The target is a PRC-barrel domain-containing protein from Methanocorpusculaceae, and the sequence used here may represent just one domain of it. The binding site is a stretch of β-strands and the loops beside them, where an exposed strand edge lies among both hydrophobic and charged side chains.

Target sequence: MQSEQFTHNIRRKRVMSTDGKIIGQIKNVTFDAPTGQLRALVIRPDAGFDTTGYKLENDAITLPFEAVKDITDFIVVDRYMLR

The starting design is a minibinder of 94 residues: SPTLNVEFEIDKNGKGKLIASIFEGDKLLLTKTRELKGKYAKEYKAEFYAYLTKPGNFKDIDENKASDPTLKEILKELKELIKETLEEFEKLQQ

Folding the sequences together gives this model.
């Protein structure tokens, strides 16, 4: 039923920009292996997200860890903080 | 400098898998996986990545901050997988 699908979508922690736009979902996360330091989030954008100006690699956007501003019900990033 | 990629996959049947991969640039050097018991709703994936990213360093992952027992167990499995993957990578460099 359609309501069950909406319930699942509502409870997901999606990636949101500081300007309030939903970007998508994390595909994977990268770290510096020797130090353990978080380096990047790899994000699969939602179909409605305008990817103009972003470099897509394997249908995903890569943002540096410095772009992460908050983690609450969303992972909040500055979508313009590119490496 | 080598990177560690971490991915949590949940297939269409709810089967979960953790993947740890070591790359040098674009070159895959090593991959290890951990099949998870049970079935997972997709919201566990997003919650997992939130707990994975919040410490800023995989050495600081604290599964006890996860209130959900299932997520706590997934994070424990991840920490073991990362340890095993890094140990195997270290041996390959000797």
């Amino acid at each position: 039923m359609q309501s069950e699908q909406f319930t699942h979508n509502i409870r997901r922690k999606r990636v949101m920009s500081t300007d309030g736009k939903i970007i998508g979902q994390i595909k994977n996360v990268t770290f510096d292996a020797p130090t353990g330091q978080l380096r990047a989030l790899v994000i699969r954008p939602d179909a409605g997200f305008d990817t103009t100006g972003y470099k897509l690699e394997n249908d995903a956007i890569t943002l540096p860890f410095e772009a992460v501003k908050d983690i609450t019900d969303f992972i909040v990033v500055d979508r313009y903080m590119l490496r | 400098s080598p990177t560690l990629n971490v991915e949590f996959e949940i297939d269409k049947n709810g089967k979960g898998k953790l993947i740890a991969s070591i790359f040098e640039g674009d070159k895959l050097l090593l991959t290890k996986t951990r099949e998870l018991k049970g079935k997972y709703a997709k919201e566990y994936k997003a919650e997992f990545y939130a707990y994975l990213t919040k410490p800023g360093n995989f050495k600081d992952i604290d599964e006890n901050k996860a209130s959900d027992p299932t997520l706590k167990e997934i994070l424990k499995e991840l920490k073991e997988l990362i340890k095993e993957t890094l140990e195997e990578f270290e041996k390959l460099q000797q």

The binder's first strand pairs with the target's strand edge, its Leu4 and Val6 forming backbone hydrogen bonds with target Phe31 and Val29. Its first helix lies across the neighbouring surface, and the following loop, from binder Gly56 to Lys59, hydrogen-bonds to the target loop running from Pro34 to Leu38. All structures and binding effects described here, however reasonable, are computed and not measured.

## Candidate 1: positions 3 and 53

With valine in place of Thr3 and isoleucine in place of Thr53, the binder outperforms the starting design in silico. Val3, on the first strand, keeps the contact with target Arg39 and adds Thr30. On the first helix, Thr53 meets target Val29 and Leu38, whereas Ile53 also reaches Leu41, Ile71 and Ile75. A larger side chain with no hydroxyl plausibly suits this hydrophobic patch, although the two mutations are not tested separately. Both are carried forward in the running best.

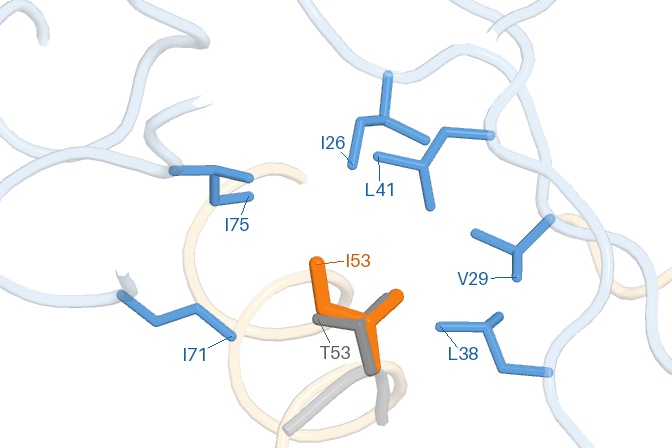
Isoleucine in place of Thr53 near target Val29, Leu38, Leu41, Ile71 and Ile75, with the old side chain gray, the new one orange and target residues blue. Dashes in these pictures mark polar contacts in a single prediction; a bond that most other predictions lack is treated as absent in the text.

## Candidate 2: positions 4 and 52

Lysines in place of Leu4 and Leu52 give a candidate that underperforms the running best in silico by a wide margin. The leucines cover target Phe31, along with Ala33 and Val29 respectively. The variant cannot be placed reliably on the target, so its contacts are unknown. Burying charge against this nonpolar surface is a likely cause, and the leucines stay.

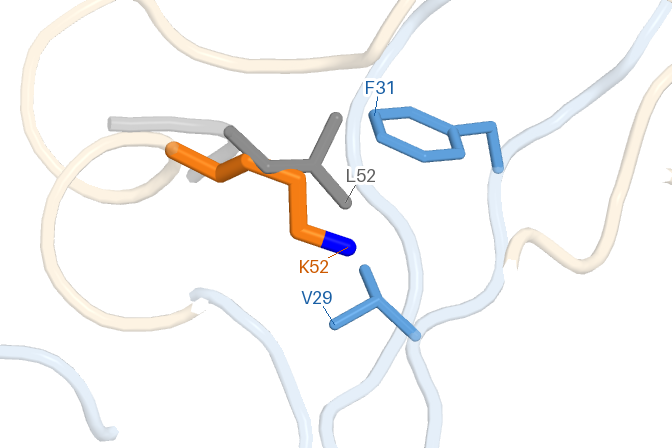
Lysine in place of Leu52 near target Val29 and Phe31, with the variant superimposed on the earlier design's pose.

## Candidate 3: positions 49 and 53

This candidate has glutamine in place of Tyr49 and proline in place of Ile53, and it underperforms heavily in silico. Binder Tyr49 lies along target Ile26 to Val29 and hydrogen-bonds to the backbone of Lys27. Glutamine keeps that bond but otherwise touches only Ile26. Pro53 retains just Leu41 of the hydrophobic patch and, lacking an amide hydrogen, may also distort the helix. Either change could account for the loss, and neither is kept.

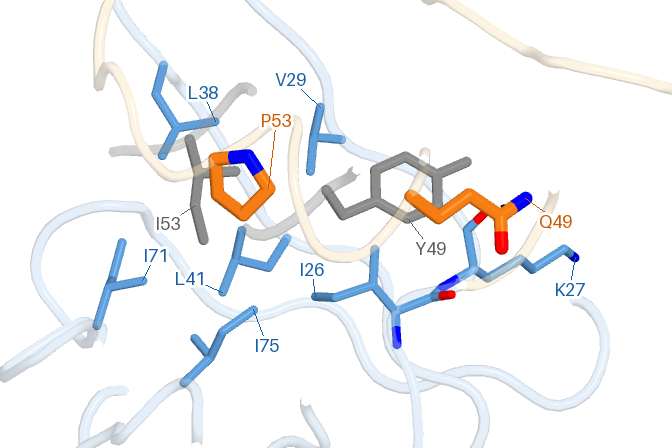
Proline in place of Ile53 and glutamine in place of Tyr49, with target Ile26, Lys27, Val29, Leu38, Leu41, Ile71 and Ile75.

## Candidate 4: position 35

Proline in place of Glu35 leaves performance in silico essentially unchanged. The position lies on the binder's third strand, and neither side chain makes lasting contact with the target. The running best keeps its glutamate.

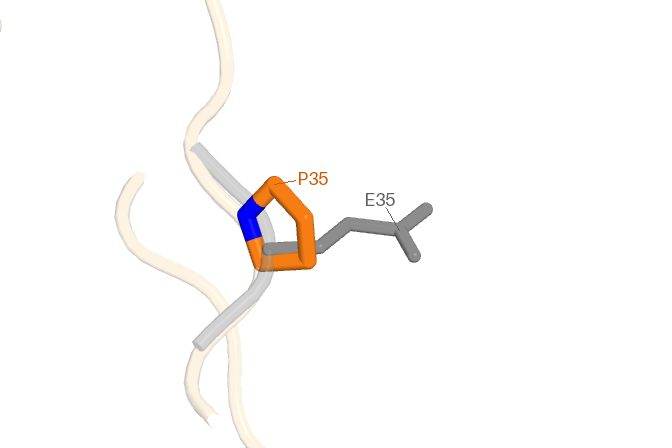
Proline in place of Glu35, with no target residue near enough to draw.

## Candidate 5: positions 45 and 86

With glutamine in place of Lys45 and phenylalanine in place of Leu86, the candidate ties with the running best in silico. Position 45 loses a faint contact with target Ile26. On the second helix, Phe86 settles against target Ala33, which leucine only grazes, but binder Leu4 and Phe58 lose their contacts with that alanine. The ring seems to trade one contact for others, and the pair is set aside.

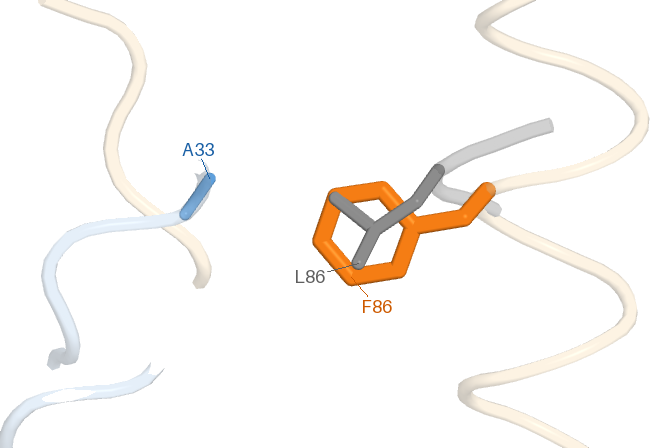
Phenylalanine in place of Leu86 beside target Ala33.

## Candidate 6: position 8

Leucine in place of Phe8 makes no appreciable difference in silico. Although it sits on the binder's pairing strand, neither residue engages the target steadily. Elsewhere, binder Ile53 gains target Val68 while binder Ala50 loses Ile75. Phe8 is retained.

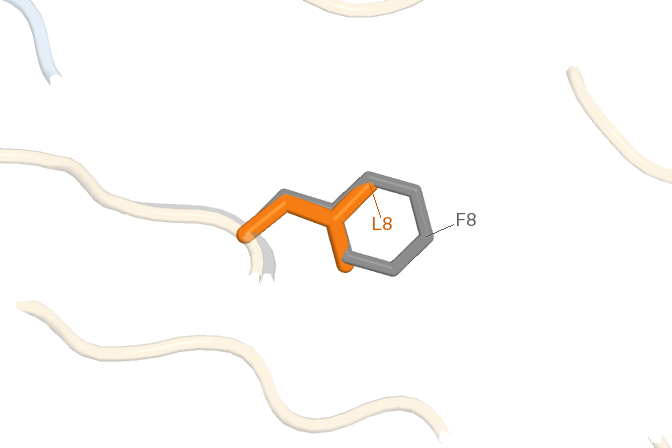
Leucine in place of Phe8, with no target residue within drawing range.

## Candidate 7: position 39

A candidate with isoleucine in place of Lys39 performs on a par with the running best in silico. This binder loop position makes no sustained contact in either form, so the new hydrophobic side chain has no evident partner on the target. It is not adopted.

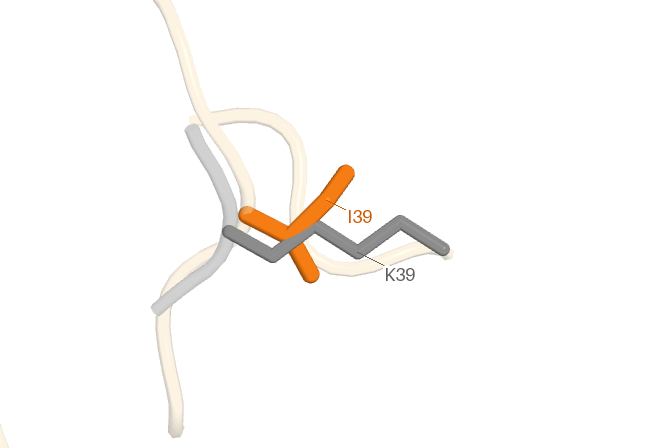
Isoleucine in place of Lys39, with no target residue close enough to show.

## Candidate 8: position 5

Aspartate in place of Asn5 is neutral in silico. On the binder's first strand, both residues hydrogen-bond to target Asn28 and rest against Asn28 and Thr30. Their shapes are nearly identical, and the added charge appears to be tolerated without benefit. Asn5 remains.

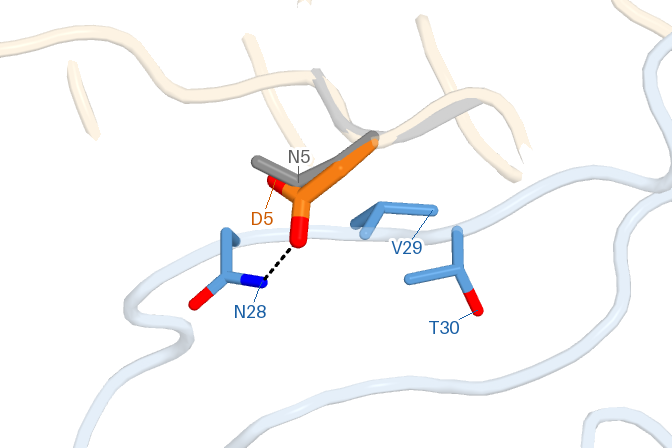
Aspartate in place of Asn5 opposite target Asn28, Val29 and Thr30.

## Candidate 9: positions 43 and 45

Isoleucine in place of Glu43, together with methionine in place of Lys45, matches the running best in silico. On the first helix, position 43 shifts from target Ile10 to Arg11 and Arg12, and position 45 no longer brushes Ile26. Binder Ile53 gains target Ile26 and Val68, while binder Leu4 loses Ala33 and binder Lys59 loses its side-on contact with Thr35. These exchanges may cancel, and neither mutation is kept.

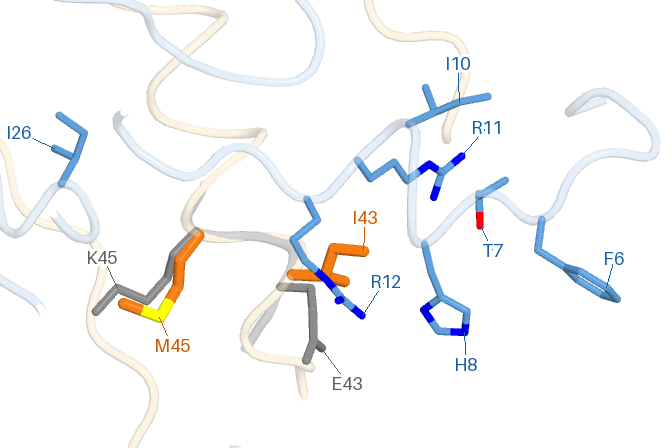
Isoleucine in place of Glu43 and methionine in place of Lys45, with target residues including Ile10, Arg11, Arg12 and Ile26.

## Candidate 10: positions 5 and 92

With serine in place of Asn5 and glutamate in place of Leu92, the result in silico is about the same. Ser5 preserves the hydrogen bond to target Asn28 but gives up the packing with Asn28 and Thr30, which suggests that this packing matters little. Position 92, on the second helix, has no stable target contact either way. The running best is unchanged.

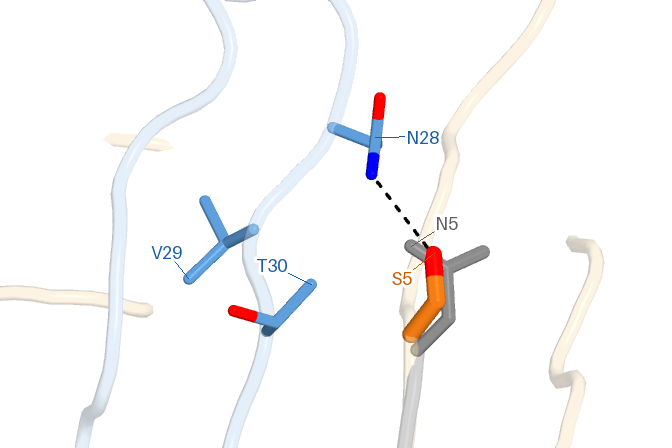
Serine in place of Asn5 opposite target Asn28, Val29 and Thr30.

## Candidate 11: position 49

Glutamate in place of Tyr49 underperforms in silico. Of the tyrosine's contacts along the target strand, only Ile26 survives, and the hydrogen bond to the Lys27 backbone disappears. Binder Ile53 also loses target Leu38 and Ile75, and binder Ala50 loses Ile75. A carboxylate offers neither the ring's broad surface nor its hydroxyl donor, and the neighbouring helix seems to sit less snugly as a result. Tyr49 stays.

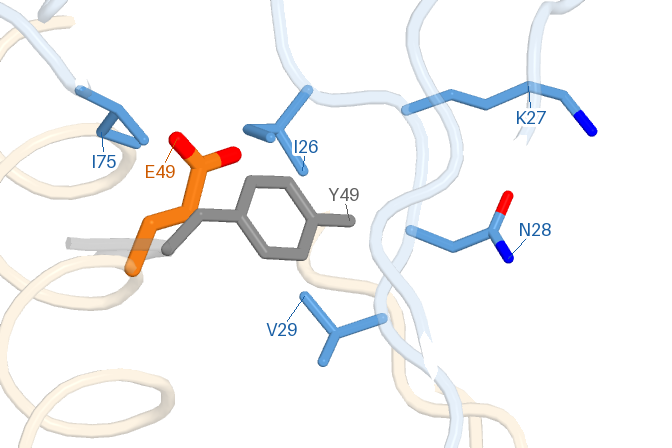
Glutamate in place of Tyr49, with target Ile26 to Val29 and Ile75.

## Candidate 12: positions 50, 52 and 86

Here the binder has glycine in place of Ala50, glutamine in place of Leu52 and alanine in place of Leu86, and it greatly underperforms in silico. Gly50 loses target Ile75 and only skims Ile71. Gln52 keeps Phe31 but loses Val29, and Ala86 gives up a marginal contact with Ala33. A polar amide on hydrophobic surface is one plausible cause, but glycine can loosen a helix and the smaller Ala86 could weaken the binder's fold. All three are dropped.

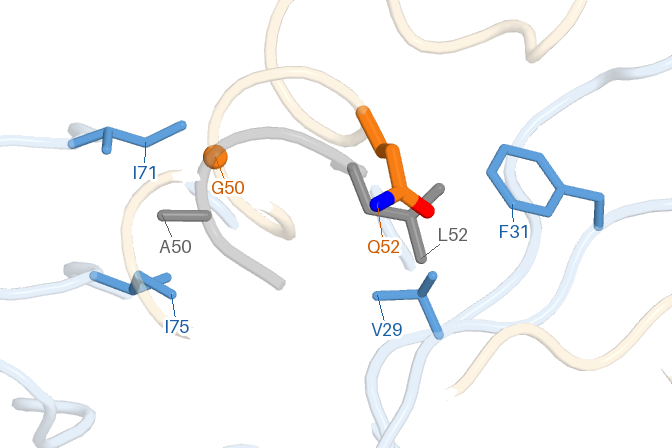
Glutamine in place of Leu52 and glycine in place of Ala50, with target Val29, Phe31, Ile71 and Ile75.

## Candidate 13: positions 47 and 50

Leucine in place of Glu47 and histidine in place of Ala50 together hold level in silico. Leu47 keeps target Lys13 and adds Ile10. His50 exchanges Ile75 for Lys13, Ile71 and Thr72, and hydrogen-bonds to the Thr72 backbone. There is evidently room for larger side chains here, yet the extra contacts bring no predicted gain in binding. Neither is carried forward.

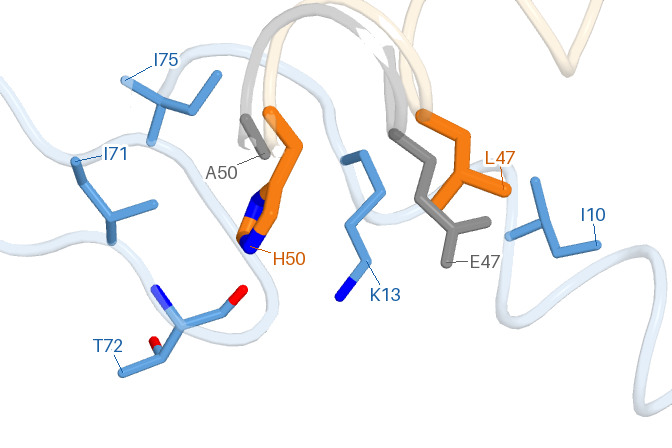
Histidine in place of Ala50 and leucine in place of Glu47, with target Ile10, Lys13, Ile71, Thr72 and Ile75.

## Candidate 14: position 58

With leucine in place of Phe58, the candidate is comparable to the running best in silico. This loop residue still meets target Phe31 and Gly36 and keeps its backbone hydrogen bond with Gly36. It loses Ala33, and binder Lys59 lets go of target Pro34 and Thr35. A smaller hydrophobic residue apparently suffices, but the running best retains Phe58.

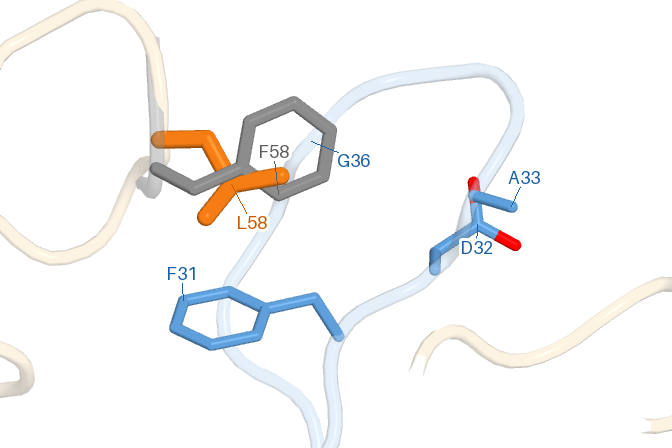
Leucine in place of Phe58, with target Phe31, Asp32, Ala33 and Gly36.

## Candidate 15: position 46

Glycine in place of Ala46 outperforms the running best in silico. The alanine, on the first helix, rests against target Lys13, while glycine makes only glancing contacts with Lys13, Gln25 and Ile75. Binder Lys45 gains a contact with target Gln25. Removing the methyl group may let the helix settle closer, although the contacts do not clearly explain the gain. Gly46 joins the running best.

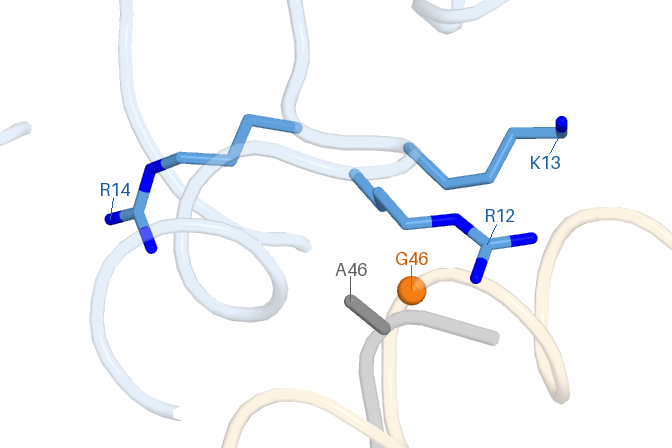
Glycine in place of Ala46 near target Arg12, Lys13 and Arg14.

## Candidate 16: positions 3 and 52

The candidate with phenylalanine in place of Val3 and arginine in place of Leu52 underperforms sharply in silico. Phe3 meets the same target residues as valine, Thr30 and Arg39, whereas Arg52 loses the leucine's contact with Phe31 and finds no steady replacement. Position 52 is the likelier cause, since lysine and glutamine there also accompany large losses, though none of these is tested alone. Both mutations are discarded.

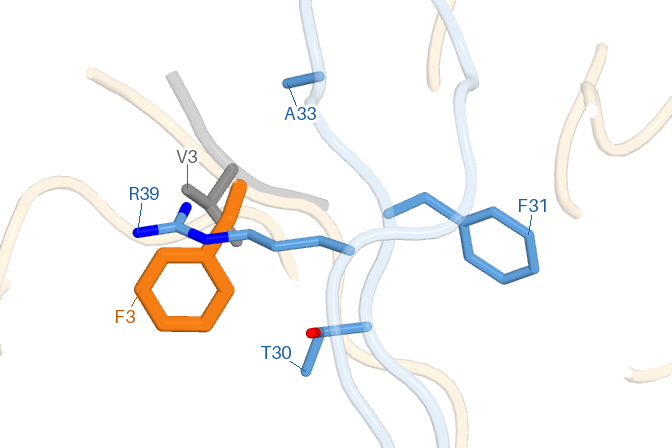
Phenylalanine in place of Val3, with target Thr30, Phe31, Ala33 and Arg39.

## Candidate 17: position 49

With isoleucine in place of Tyr49, the binder underperforms in silico. Isoleucine reaches the hydrophobic target residues Ile26 and Val29, but loses Lys27, Asn28 and the hydrogen bond. Binder Leu52 also parts from target Phe31. Hydrophobicity alone seems insufficient here; taken with the glutamate result, this suggests that the site favors tyrosine's combination of a flat ring and a hydroxyl. The tyrosine is kept.

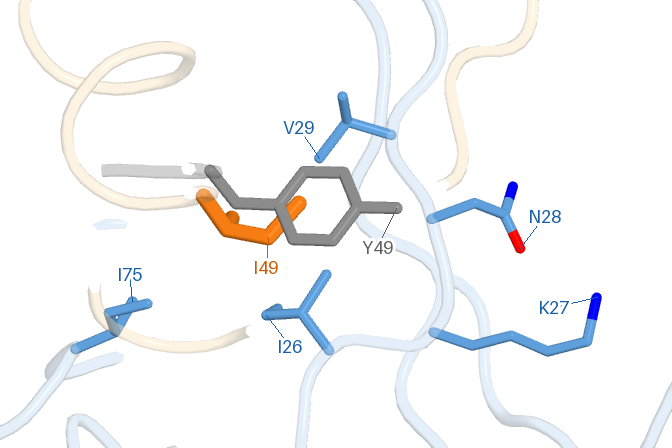
Isoleucine in place of Tyr49, with target Ile26 to Val29 and Ile75.

## Candidate 18: positions 4, 55 and 68

Phenylalanine in place of Leu4, isoleucine in place of Pro55 and glutamate in place of Asp68 give a candidate that outperforms the running best in silico. Phe4 keeps the backbone pairing with target Phe31 and the contacts with Phe31 and Ala33, perhaps covering them more fully. Positions 55 and 68 have no persistent target contact before or after, though replacing proline could ease the end of the first helix. Elsewhere, binder Ile53 gains target Ile26, binder Glu43 and Glu47 meet Arg12 and Arg11, and contacts with target Ile10, Gln25 and Ile71 are lost. The credit cannot be divided, and all three mutations enter the running best.

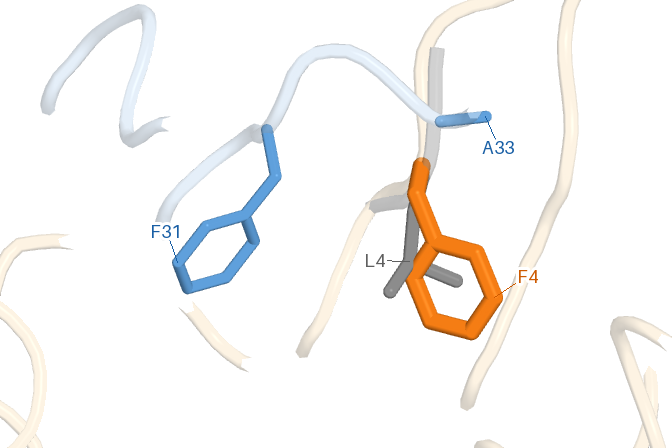
Phenylalanine in place of Leu4 beside target Phe31 and Ala33.

## Candidate 19: position 43

Glutamine in place of Glu43 has little effect in silico. The glutamate lies against target Arg12, while glutamine only brushes Arg11 and Arg12, and binder Ile53 loses target Ile26. A negative charge beside these arginines looks attractive, but appears to add little to predicted binding. Glu43 is retained.

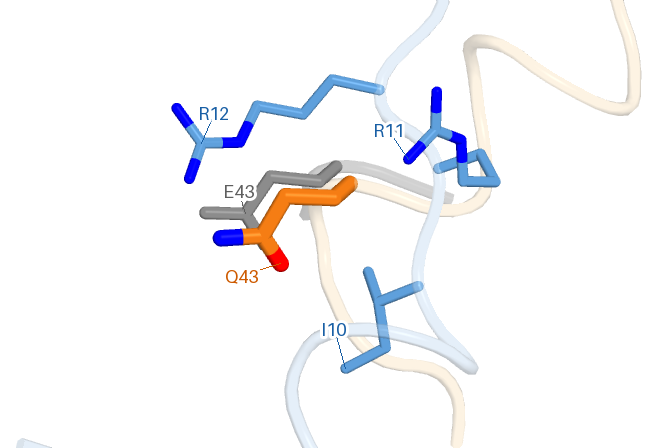
Glutamine in place of Glu43 near target Ile10, Arg11 and Arg12.

## The final design

The best design overall is candidate 18, which far outperforms the starting design in silico and has a confidently predicted interface. It differs from the start at Val3, Phe4, Gly46, Ile53, Ile55 and Glu68.

Final sequence: SPVFNVEFEIDKNGKGKLIASIFEGDKLLLTKTRELKGKYAKEYKGEFYAYLIKIGNFKDIDENKASEPTLKEILKELKELIKETLEEFEKLQQ

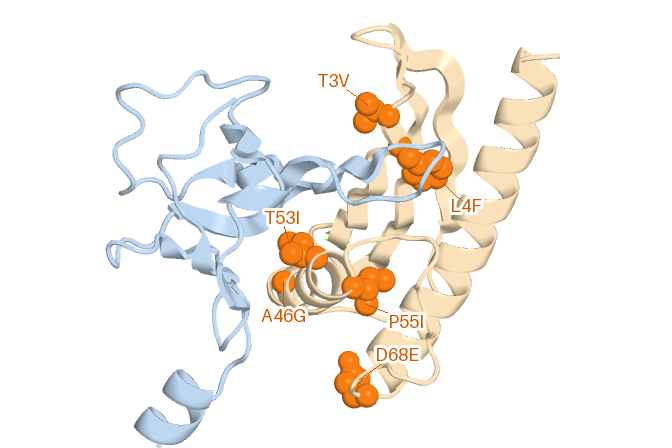
The whole final complex, with the target pale blue, the binder pale orange and side chains that differ from the start as orange spheres.

## What the target asks of a binder

The predictions favor a binder that pairs a strand with target Val29 and Phe31, hydrogen-bonds to the loop around target Gly36, and covers the surface between with hydrophobic side chains. Around target Phe31, the favored binder residues are phenylalanine or leucine at positions 4 and 58, and leucine at 52. Isoleucine at binder position 53 suits the patch formed by target Val29, Leu38, Leu41, Ile71 and Ile75. At binder position 49, tyrosine is preferred, lying along the target strand and bonding to the Lys27 backbone. Glycine is favored over alanine at binder position 46.

Binder positions 5, 43, 45, 47 and 50 tolerate a range of side chains, and additional contacts there do not by themselves improve predicted affinity. The predictions argue against replacing Tyr49 with an acidic or aliphatic residue. On the less direct evidence of combined mutations, they also disfavor lysine at binder position 4, proline at 53, and polar or charged residues at 52.